The target is a DUF2922 domain-containing protein from Candidatus Avacidaminococcus intestinavium, possibly just one domain of it: MSKVLELVFKDAKGKTKSFNINDPRDTVTKAEAETAMKSIITANVFNTTNGDLTDISEARVRTTVVEPLA

The starting binder is a nanobody of 125 residues: QVQLVESGGGSVQAGGSLRLSCAASGYPAGVSPMGWFRQAPGKEREGVAALARLFGATYYADSVKGRFTVSLDNAKNTVYLQMNSLKPEDTALYYCAAFGLGFFHPLEEKDVRYWGQGTQVTVSA

Here is the predicted structure of the unmutated complex.
């Protein structure tokens, strides 16, 4: 079982870009994630081919389970 | 403008300890992923340790688990690598790294966006 925290932003053209963090702690809250994302936007150090990150789109955890066949 | 400035390298005897520092400016080290890589003579650069501190994520290469600890002083925006029980095999140029957008593949340099200049660590037998 693996978990990925996906911090999804919008750039200046409305396209989505993300940070995807493997194995986040189990207690990450929406509020913590959104606060971090605002800090990332404010720092303005992650330009894209479409310009700067401008907005939060979503913060979510993706869980993947891979079971081997017997 | 992002700058990463490493310090703390030097020479030590096997079994010794060193603490490396990476002072970050312009990069929010407390919320964005950072890591340490190293390059030994004649080898490719390899990932050593990484963290995304706010989210509780830390990662270590198998060769350093139990000996090295990555940490952050959020007030100083500085990432540390505490290296204990050093071995001659740990001799390398150590780089601070800050990751860009996309998948954060810890210990893989393909997602590193900003590098420091490196600090040399030499471990004598």
């Amino acid at each position: 079982m693996s978990k990925v925290l996906e911090l999804v932003f919008k750039d200046a053209k409305g396209k989505t870009k993300s940070f995807n963090i493997n194995d986040p702690r189990d207690t990450v809250t929406k509020a913590e994630a959104e606060t971090a994302m605002k800090s990332i936007i404010t720092a303005n150090v992650f330009n894209t081919t479409n310009g700067d990150l401008t907005d939060i789109s979503e913060a979510r955890v993706r869980t993947t389970v891979v079971e081997p066949l017997a | 403008q992002v700058q990463l400035v490493e310090s703390g390298g030097g020479s030590v005897q096997a079994g010794g300890s060193l603490r490396l520092s990476c002072a970050a400016s312009g990069y929010p080290a407390g919320v964005s992923p950072m890591g340490w890589f190293r390059q030994a003579p004649g080898k490719e650069r390899e990932g050593v340790a990484a963290l995304a501190r706010l989210f509780g994520a830390t990662y270590y290469a198998d060769s350093v688990k139990g000996r090295f600890t990555v940490s952050l002083d959020n007030a100083k925006n500085t990432v540390y690598l505490q290296m204990n029980s050093l071995k001659p095999e740990d001799t390398a140029l150590y780089y601070c790294a800050a990751f860009g957008l996309g998948f954060f593949h810890p210990l893989e340099e393909k997602d590193v966006r900003y590098w420091g200049q490196g600090t040399q660590v030499t471990v004598s037998a």

The site we examine on the target takes in strand residues Leu5, Leu7 and Ser18 through Asn22, a helical surface from Glu32 to Ala43, and loop residues including Asp23, Pro24, Arg25 and Val28. Numbering is sequential along each chain, with no antibody scheme applied. Every structure and binding effect here is a computed prediction, not a measurement.

Each candidate is built on, and compared with, the baseline, meaning the best design so far. The first baseline is the starting nanobody, which has no reliable modelled position on the target. All changes are to the binder.

We first evaluate p.Phe104Tyr in CDR3, which is predicted to neither help nor hurt binding. The change adds a hydroxyl to an aromatic ring. Neither version docks convincingly, so we have no contacts to compare, and the baseline stays.

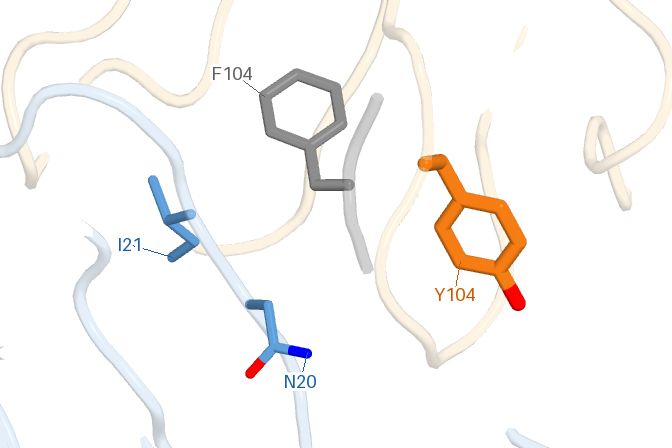
The p.Phe104Tyr change beside target Asn20 and Ile21, with the old side chain gray, the new one orange and target residues blue. Dashes in these pictures mark polar contacts in a single prediction; some don't hold up in repeat predictions, and the text doesn't count them.

The next candidate combines p.Leu54Ile and p.Ala57Met in CDR2 with p.Phe103Asn in CDR3. Predicted verdict: a large gain. A credible complex now appears. Binder Ile54 lies against target Ala36 and Ile40, binder Met57 reaches target Ile21, Pro24 and Arg25, and binder Asn103 hydrogen-bonds to target Asn20. The pairings make chemical sense, with nonpolar side chains on largely nonpolar surfaces and an amide facing an amide. We cannot divide the credit, and all three changes enter the baseline.

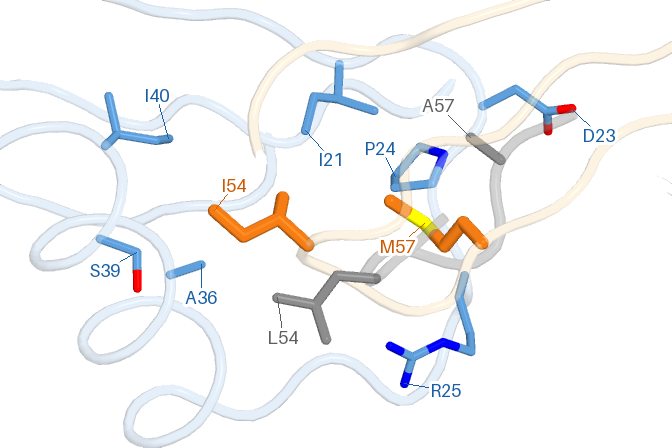
The p.Leu54Ile and p.Ala57Met changes with target Ile21, Asp23, Pro24, Arg25, Ala36, Ser39 and Ile40.

There is reason to expect that p.Gly102Glu in CDR3 makes binding neither stronger nor weaker. Binder residue 102 forms a backbone-to-backbone hydrogen bond with target Asn20 as either glycine or glutamate, which may explain the tolerance. Binder Phe104 loses contact with target Phe19 at no evident cost. We keep glycine.

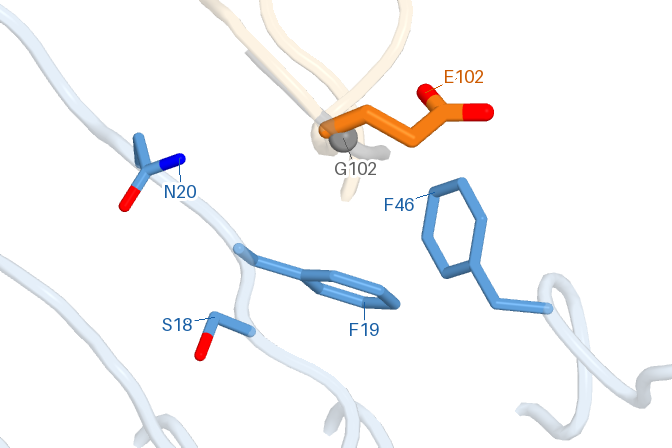
The p.Gly102Glu change with target Ser18, Phe19, Asn20 and Phe46.

Now we evaluate p.Val31Leu in CDR1 with p.Gly56Asp and p.Tyr59Lys in CDR2, a set predicted to hurt binding badly. Binder Val31 rests on target Ile40 and Ala43, whereas the longer leucine meets target Phe46, as binder Pro28 now does. Binder Tyr59 lies against target Asp23 and hydrogen-bonds to its backbone, while lysine hardly reaches it despite the opposite charge. Binder residue 56 only grazes target Arg25 either way, and binder Phe104 leaves target Phe19. The lost valine and tyrosine contacts are plausible causes, though neither is isolated. The baseline stands.

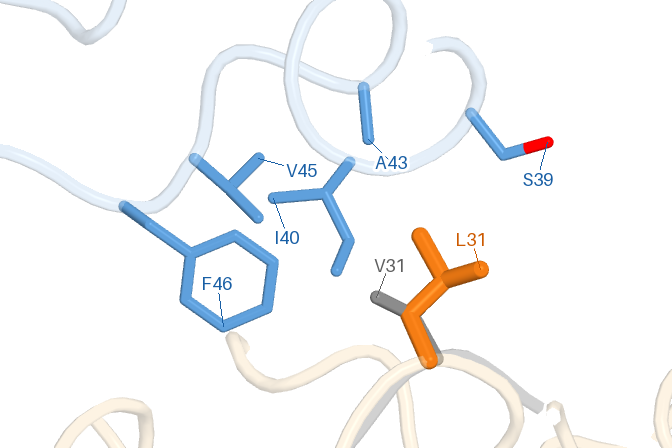
The p.Val31Leu change with target Ser39, Ile40, Ala43, Val45 and Phe46.

Consider p.Phe104Arg, p.His105Asp and p.Asp111Glu, all in CDR3. Predicted verdict: a large loss. In the baseline, binder Phe104 covers target Phe19 and Ile21 while its backbone pairs with target Asn20 and Asn22. Binder His105 touches and hydrogen-bonds to that same Asn22, and binder Asp111 has no lasting partner. The candidate no longer docks reliably, perhaps because charged groups replace two rings that suit this strand. We discard it.

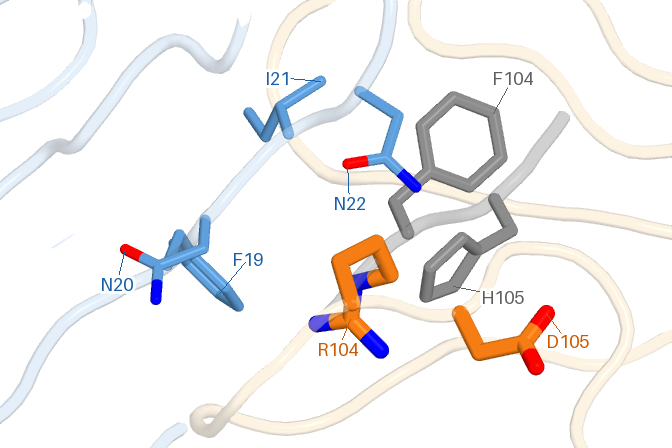
The p.Phe104Arg and p.His105Asp changes with target Phe19, Asn20, Ile21 and Asn22.

With p.Ser32Thr in CDR1, we expect binding to be about as strong as before. Both side chains merely brush target Val45, so the added methyl group seems to find little to do. Serine stays.

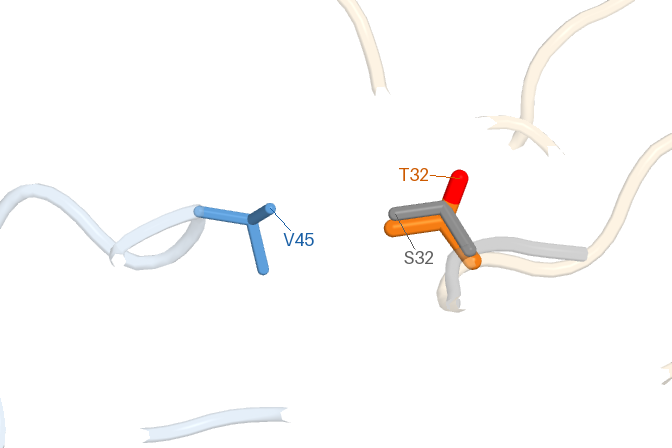
The p.Ser32Thr change with target Val45.

We next evaluate p.Ser32Asn in CDR1 with p.Gly56Ser in CDR2, which together are predicted to help binding. Before and after, binder residue 32 only skims target Val45, and binder residue 56 only skims target Arg25. Binder Val31 even loses target Ile40, and binder Phe104 loses target Phe19. The contacts do not explain this gain. Both changes join the baseline.

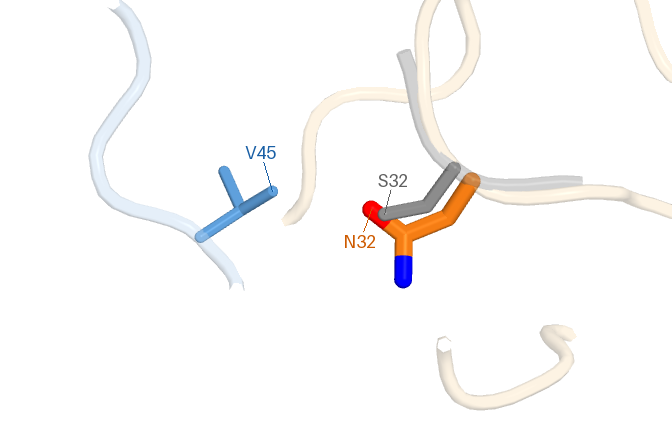
The p.Ser32Asn change with target Val45.

Another CDR3 candidate carries p.Asn103Asp, p.Phe104Ile and p.Pro106Ala. Predicted verdict: a large loss. The baseline has binder Asn103 bonded to target Asn20, binder Phe104 on target Ile21 and binder Pro106 against target Asn22, but the candidate finds no dependable placement. Aspartate lacks the amide's hydrogen-bond donor, isoleucine lacks the flat ring, and alanine restrains a loop less than proline. Any of these could contribute, and none is kept.

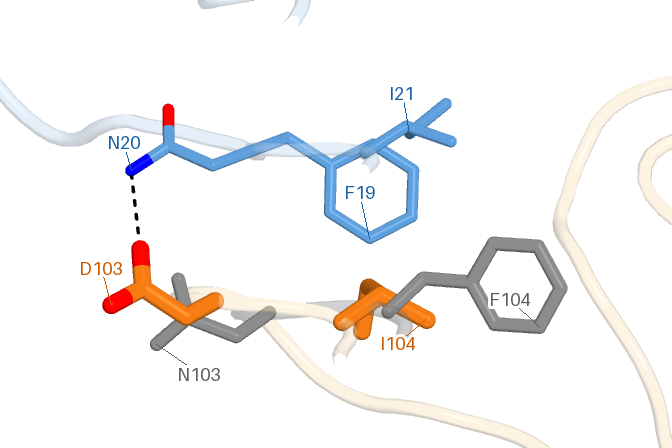
The p.Phe104Ile and p.Asn103Asp changes with target Phe19, Asn20 and Ile21.

There is reason to expect that p.Asn103Leu alone makes binding much weaker. Leucine is close to asparagine in size but cannot make the side-chain hydrogen bond to target Asn20, and the model loses its reliable docking. This single change suggests that the amide matters, a reading consistent with the poorly docked designs carrying phenylalanine or aspartate here. Asparagine stays.

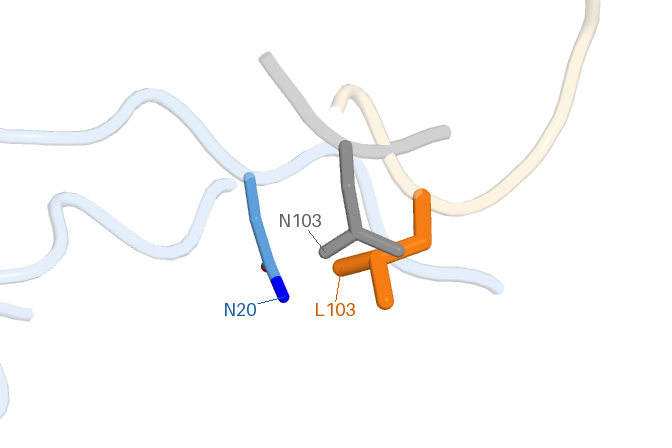
The p.Asn103Leu change with target Asn20.

We evaluate p.Gly102Glu on the present baseline, where it is predicted to neither help nor hurt. The backbone bond to target Asn20 persists, and the glutamate now leans on target Phe19. Binder Leu101 gains target Ile40, and binder Ser56 gains a backbone hydrogen bond with target Arg25. Meanwhile binder Pro33 leaves target Phe19, and binder Phe55 leaves target Val28 and Glu32. These exchanges may cancel, and we keep glycine.

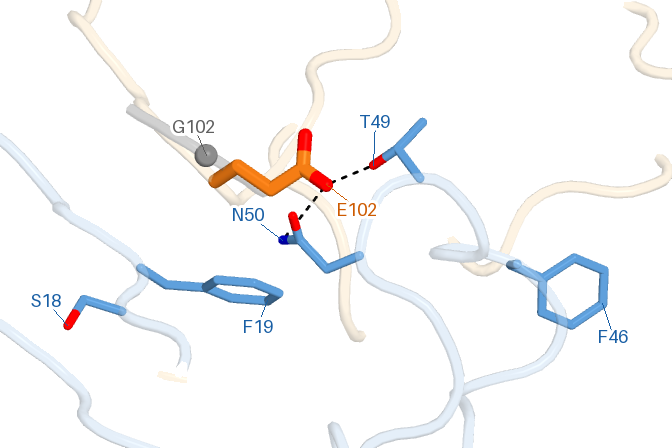
The p.Gly102Glu change with target Ser18, Phe19, Phe46, Thr49 and Asn50.

Take p.Phe55Arg in CDR2 together with p.Leu101Ile and p.His105Ser in CDR3. Predicted verdict: a large loss. Binder Phe55 normally sits among target Leu5, Leu7, Ile21, Val28, Glu32, Ala33 and Ala36, a mostly nonpolar pocket between strands and helix. Binder Leu101 touches target Phe19, Val45 and Phe46, and binder His105 bonds to target Asn22. The candidate has no convincing bound arrangement. Burying arginine in that pocket would be costly, but the other changes may share the blame. The baseline is unchanged.

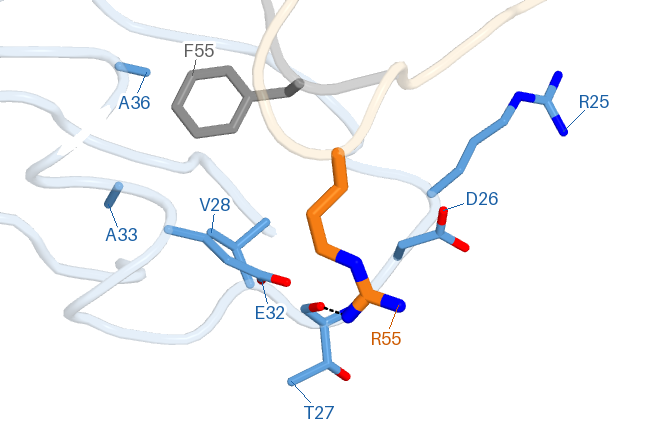
The p.Phe55Arg change with target Arg25, Asp26, Thr27, Val28, Glu32, Ala33 and Ala36.

There is reason to expect that p.Ala52Leu in CDR2 makes binding stronger. Alanine has no steady contact with the target, whereas leucine reaches target Phe19 and Ile21. Binder Phe104 also regains target Phe19. The larger side chain probably fills empty space over this hydrophobic patch, and it enters the baseline.

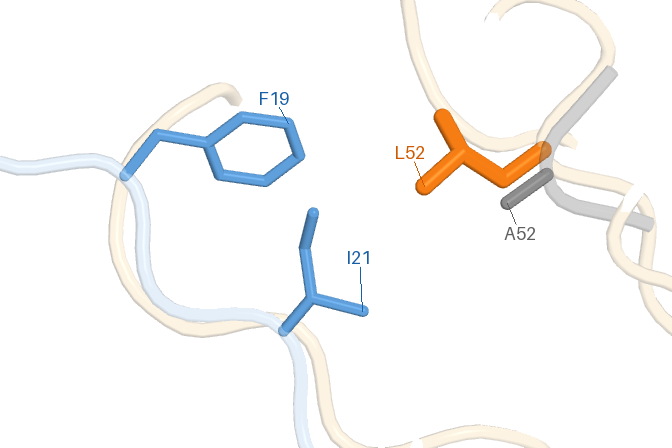
The p.Ala52Leu change with target Phe19 and Ile21.

We evaluate p.Phe55Gln by itself, and it is predicted to hurt binding severely. Glutamine keeps the backbone hydrogen bond with target Arg25 and adds a side-chain bond to that residue's backbone, but gives up the pocket that phenylalanine fills. The nanobody shifts: its Met57 leaves target Pro24 and its Tyr59 leaves target Asp23, while its Val2, Tyr27 and Asn32 find target Val45 or Phe46. An extra hydrogen bond apparently cannot replace a buried ring. Phenylalanine stays.

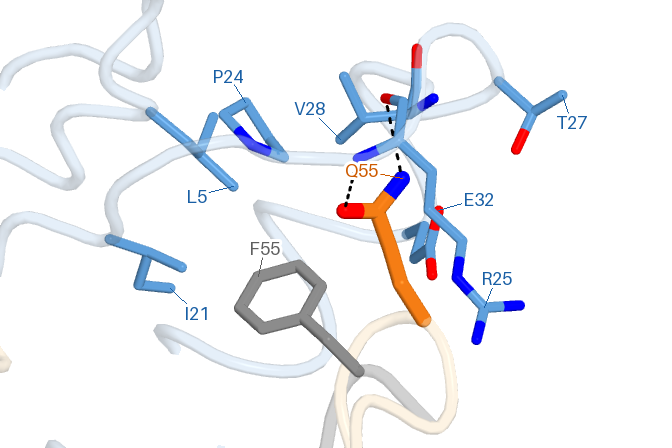
The p.Phe55Gln change with target Leu5, Ile21, Pro24, Arg25, Thr27, Val28 and Glu32.

We return to p.Gly102Glu, now alongside Leu52. Predicted verdict: neutral. Glutamate keeps the backbone bond to target Asn20 and lies on target Phe19, which binder Pro33, Leu52 and Phe104 all lose. Binder Leu101 picks up target Ile21 and Ile40. Contacts seem to be traded without net benefit, so glycine remains.

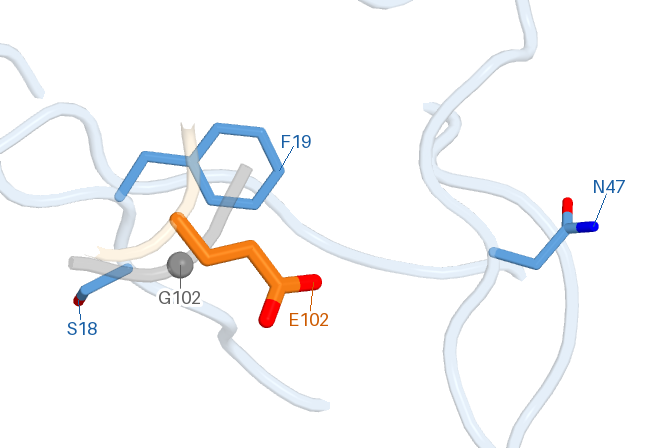
The p.Gly102Glu change with target Ser18, Phe19 and Asn47.

For p.Leu101Val, p.Pro106Leu and p.Arg113Ile together in CDR3, we expect much weaker binding. Binder residue 101 moves from target Phe19 to Ser18 and Phe46. Binder residue 106 gives up target Asn22 and only grazes Ile21, and binder residue 113 loses its faint touch on target Thr49. Binder Leu52 and Phe104 also come off target Phe19 and Ile21, respectively. New contacts from binder Val31, Asn32 and Tyr59 do not appear to compensate for the disturbed packing along the strand. We cannot single out one change, and keep none.

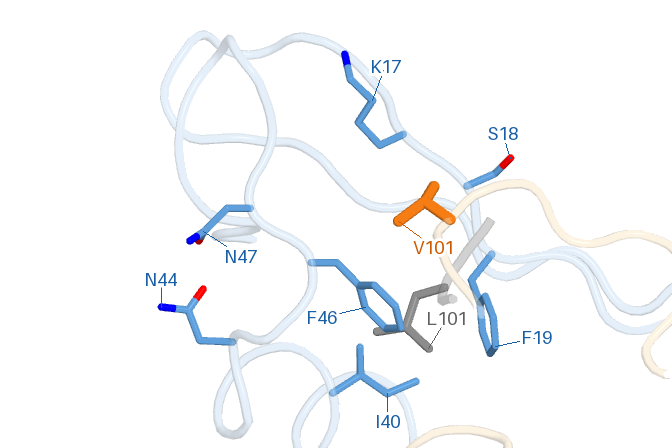
The p.Leu101Val change with target Lys17, Ser18, Phe19, Ile40, Asn44, Phe46 and Asn47.

We evaluate p.Arg53Lys in CDR2, which is predicted to leave binding about the same. The positive charge is preserved, and neither side chain steadily engages the target. We keep arginine.

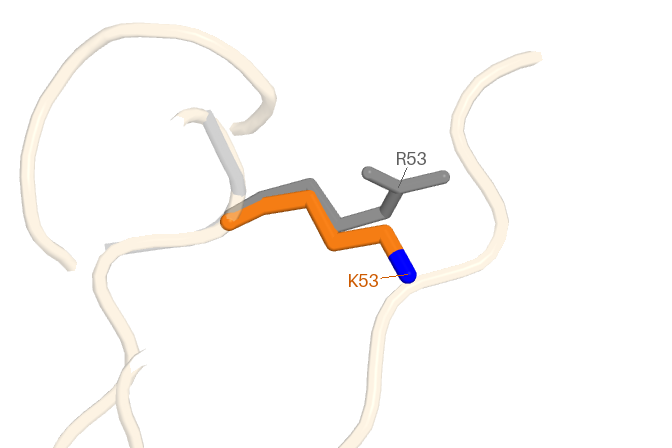
The p.Arg53Lys change, with no target residue near enough to draw.

The best design overall carries p.Ser32Asn, p.Ala52Leu, p.Leu54Ile, p.Gly56Ser, p.Ala57Met and p.Phe103Asn. It is predicted to bind far better than the start, although confidence in its modelled interface is only moderate.

Its sequence is: QVQLVESGGGSVQAGGSLRLSCAASGYPAGVNPMGWFRQAPGKEREGVAALLRIFSMTYYADSVKGRFTVSLDNAKNTVYLQMNSLKPEDTALYYCAAFGLGNFHPLEEKDVRYWGQGTQVTVSA

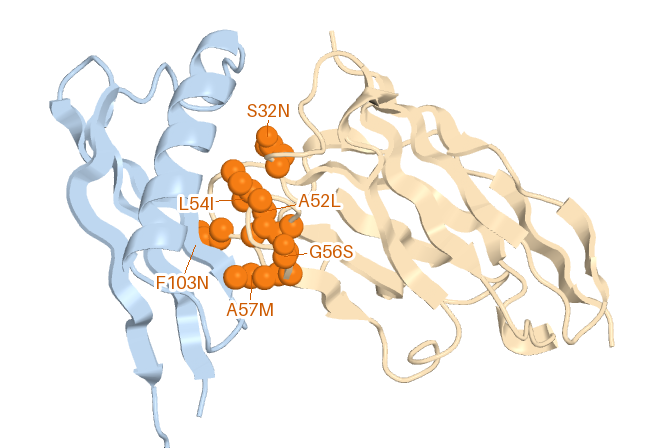
The whole final complex, with the target pale blue, the binder pale orange and side chains that differ from the start as orange spheres.

What does this target want from a binder? The predictions favor a large nonpolar side chain, here phenylalanine, at binder position 55, filling the pocket between the target's strands and helix. They also favor asparagine at binder position 103 facing target Asn20, and leucine at binder position 52 over target Phe19 and Ile21. Single changes support each of these choices.

The supporting cast rests on contacts and grouped changes. Binder Val31 and Ile54 supply branched hydrocarbons to the target helix, and binder Met57 and Tyr59 cover the target loop from Asp23 to Arg25. Binder Gly102 and Phe104 pair their backbones with the target strand, while binder Pro33, Leu101 and Phe104 surround target Phe19, and binder His105 and Pro106 meet target Asn22. Binder Asn32 and Ser56 are favored as a pair, for reasons unknown.

On the binder, the predictions argue against polar or charged residues at position 55, a hydrophobic residue at 103, and several simultaneous changes within positions 101 to 106. Glutamate at 102, lysine at 53 and threonine in place of serine at 32 are tolerated, but bring no predicted gain.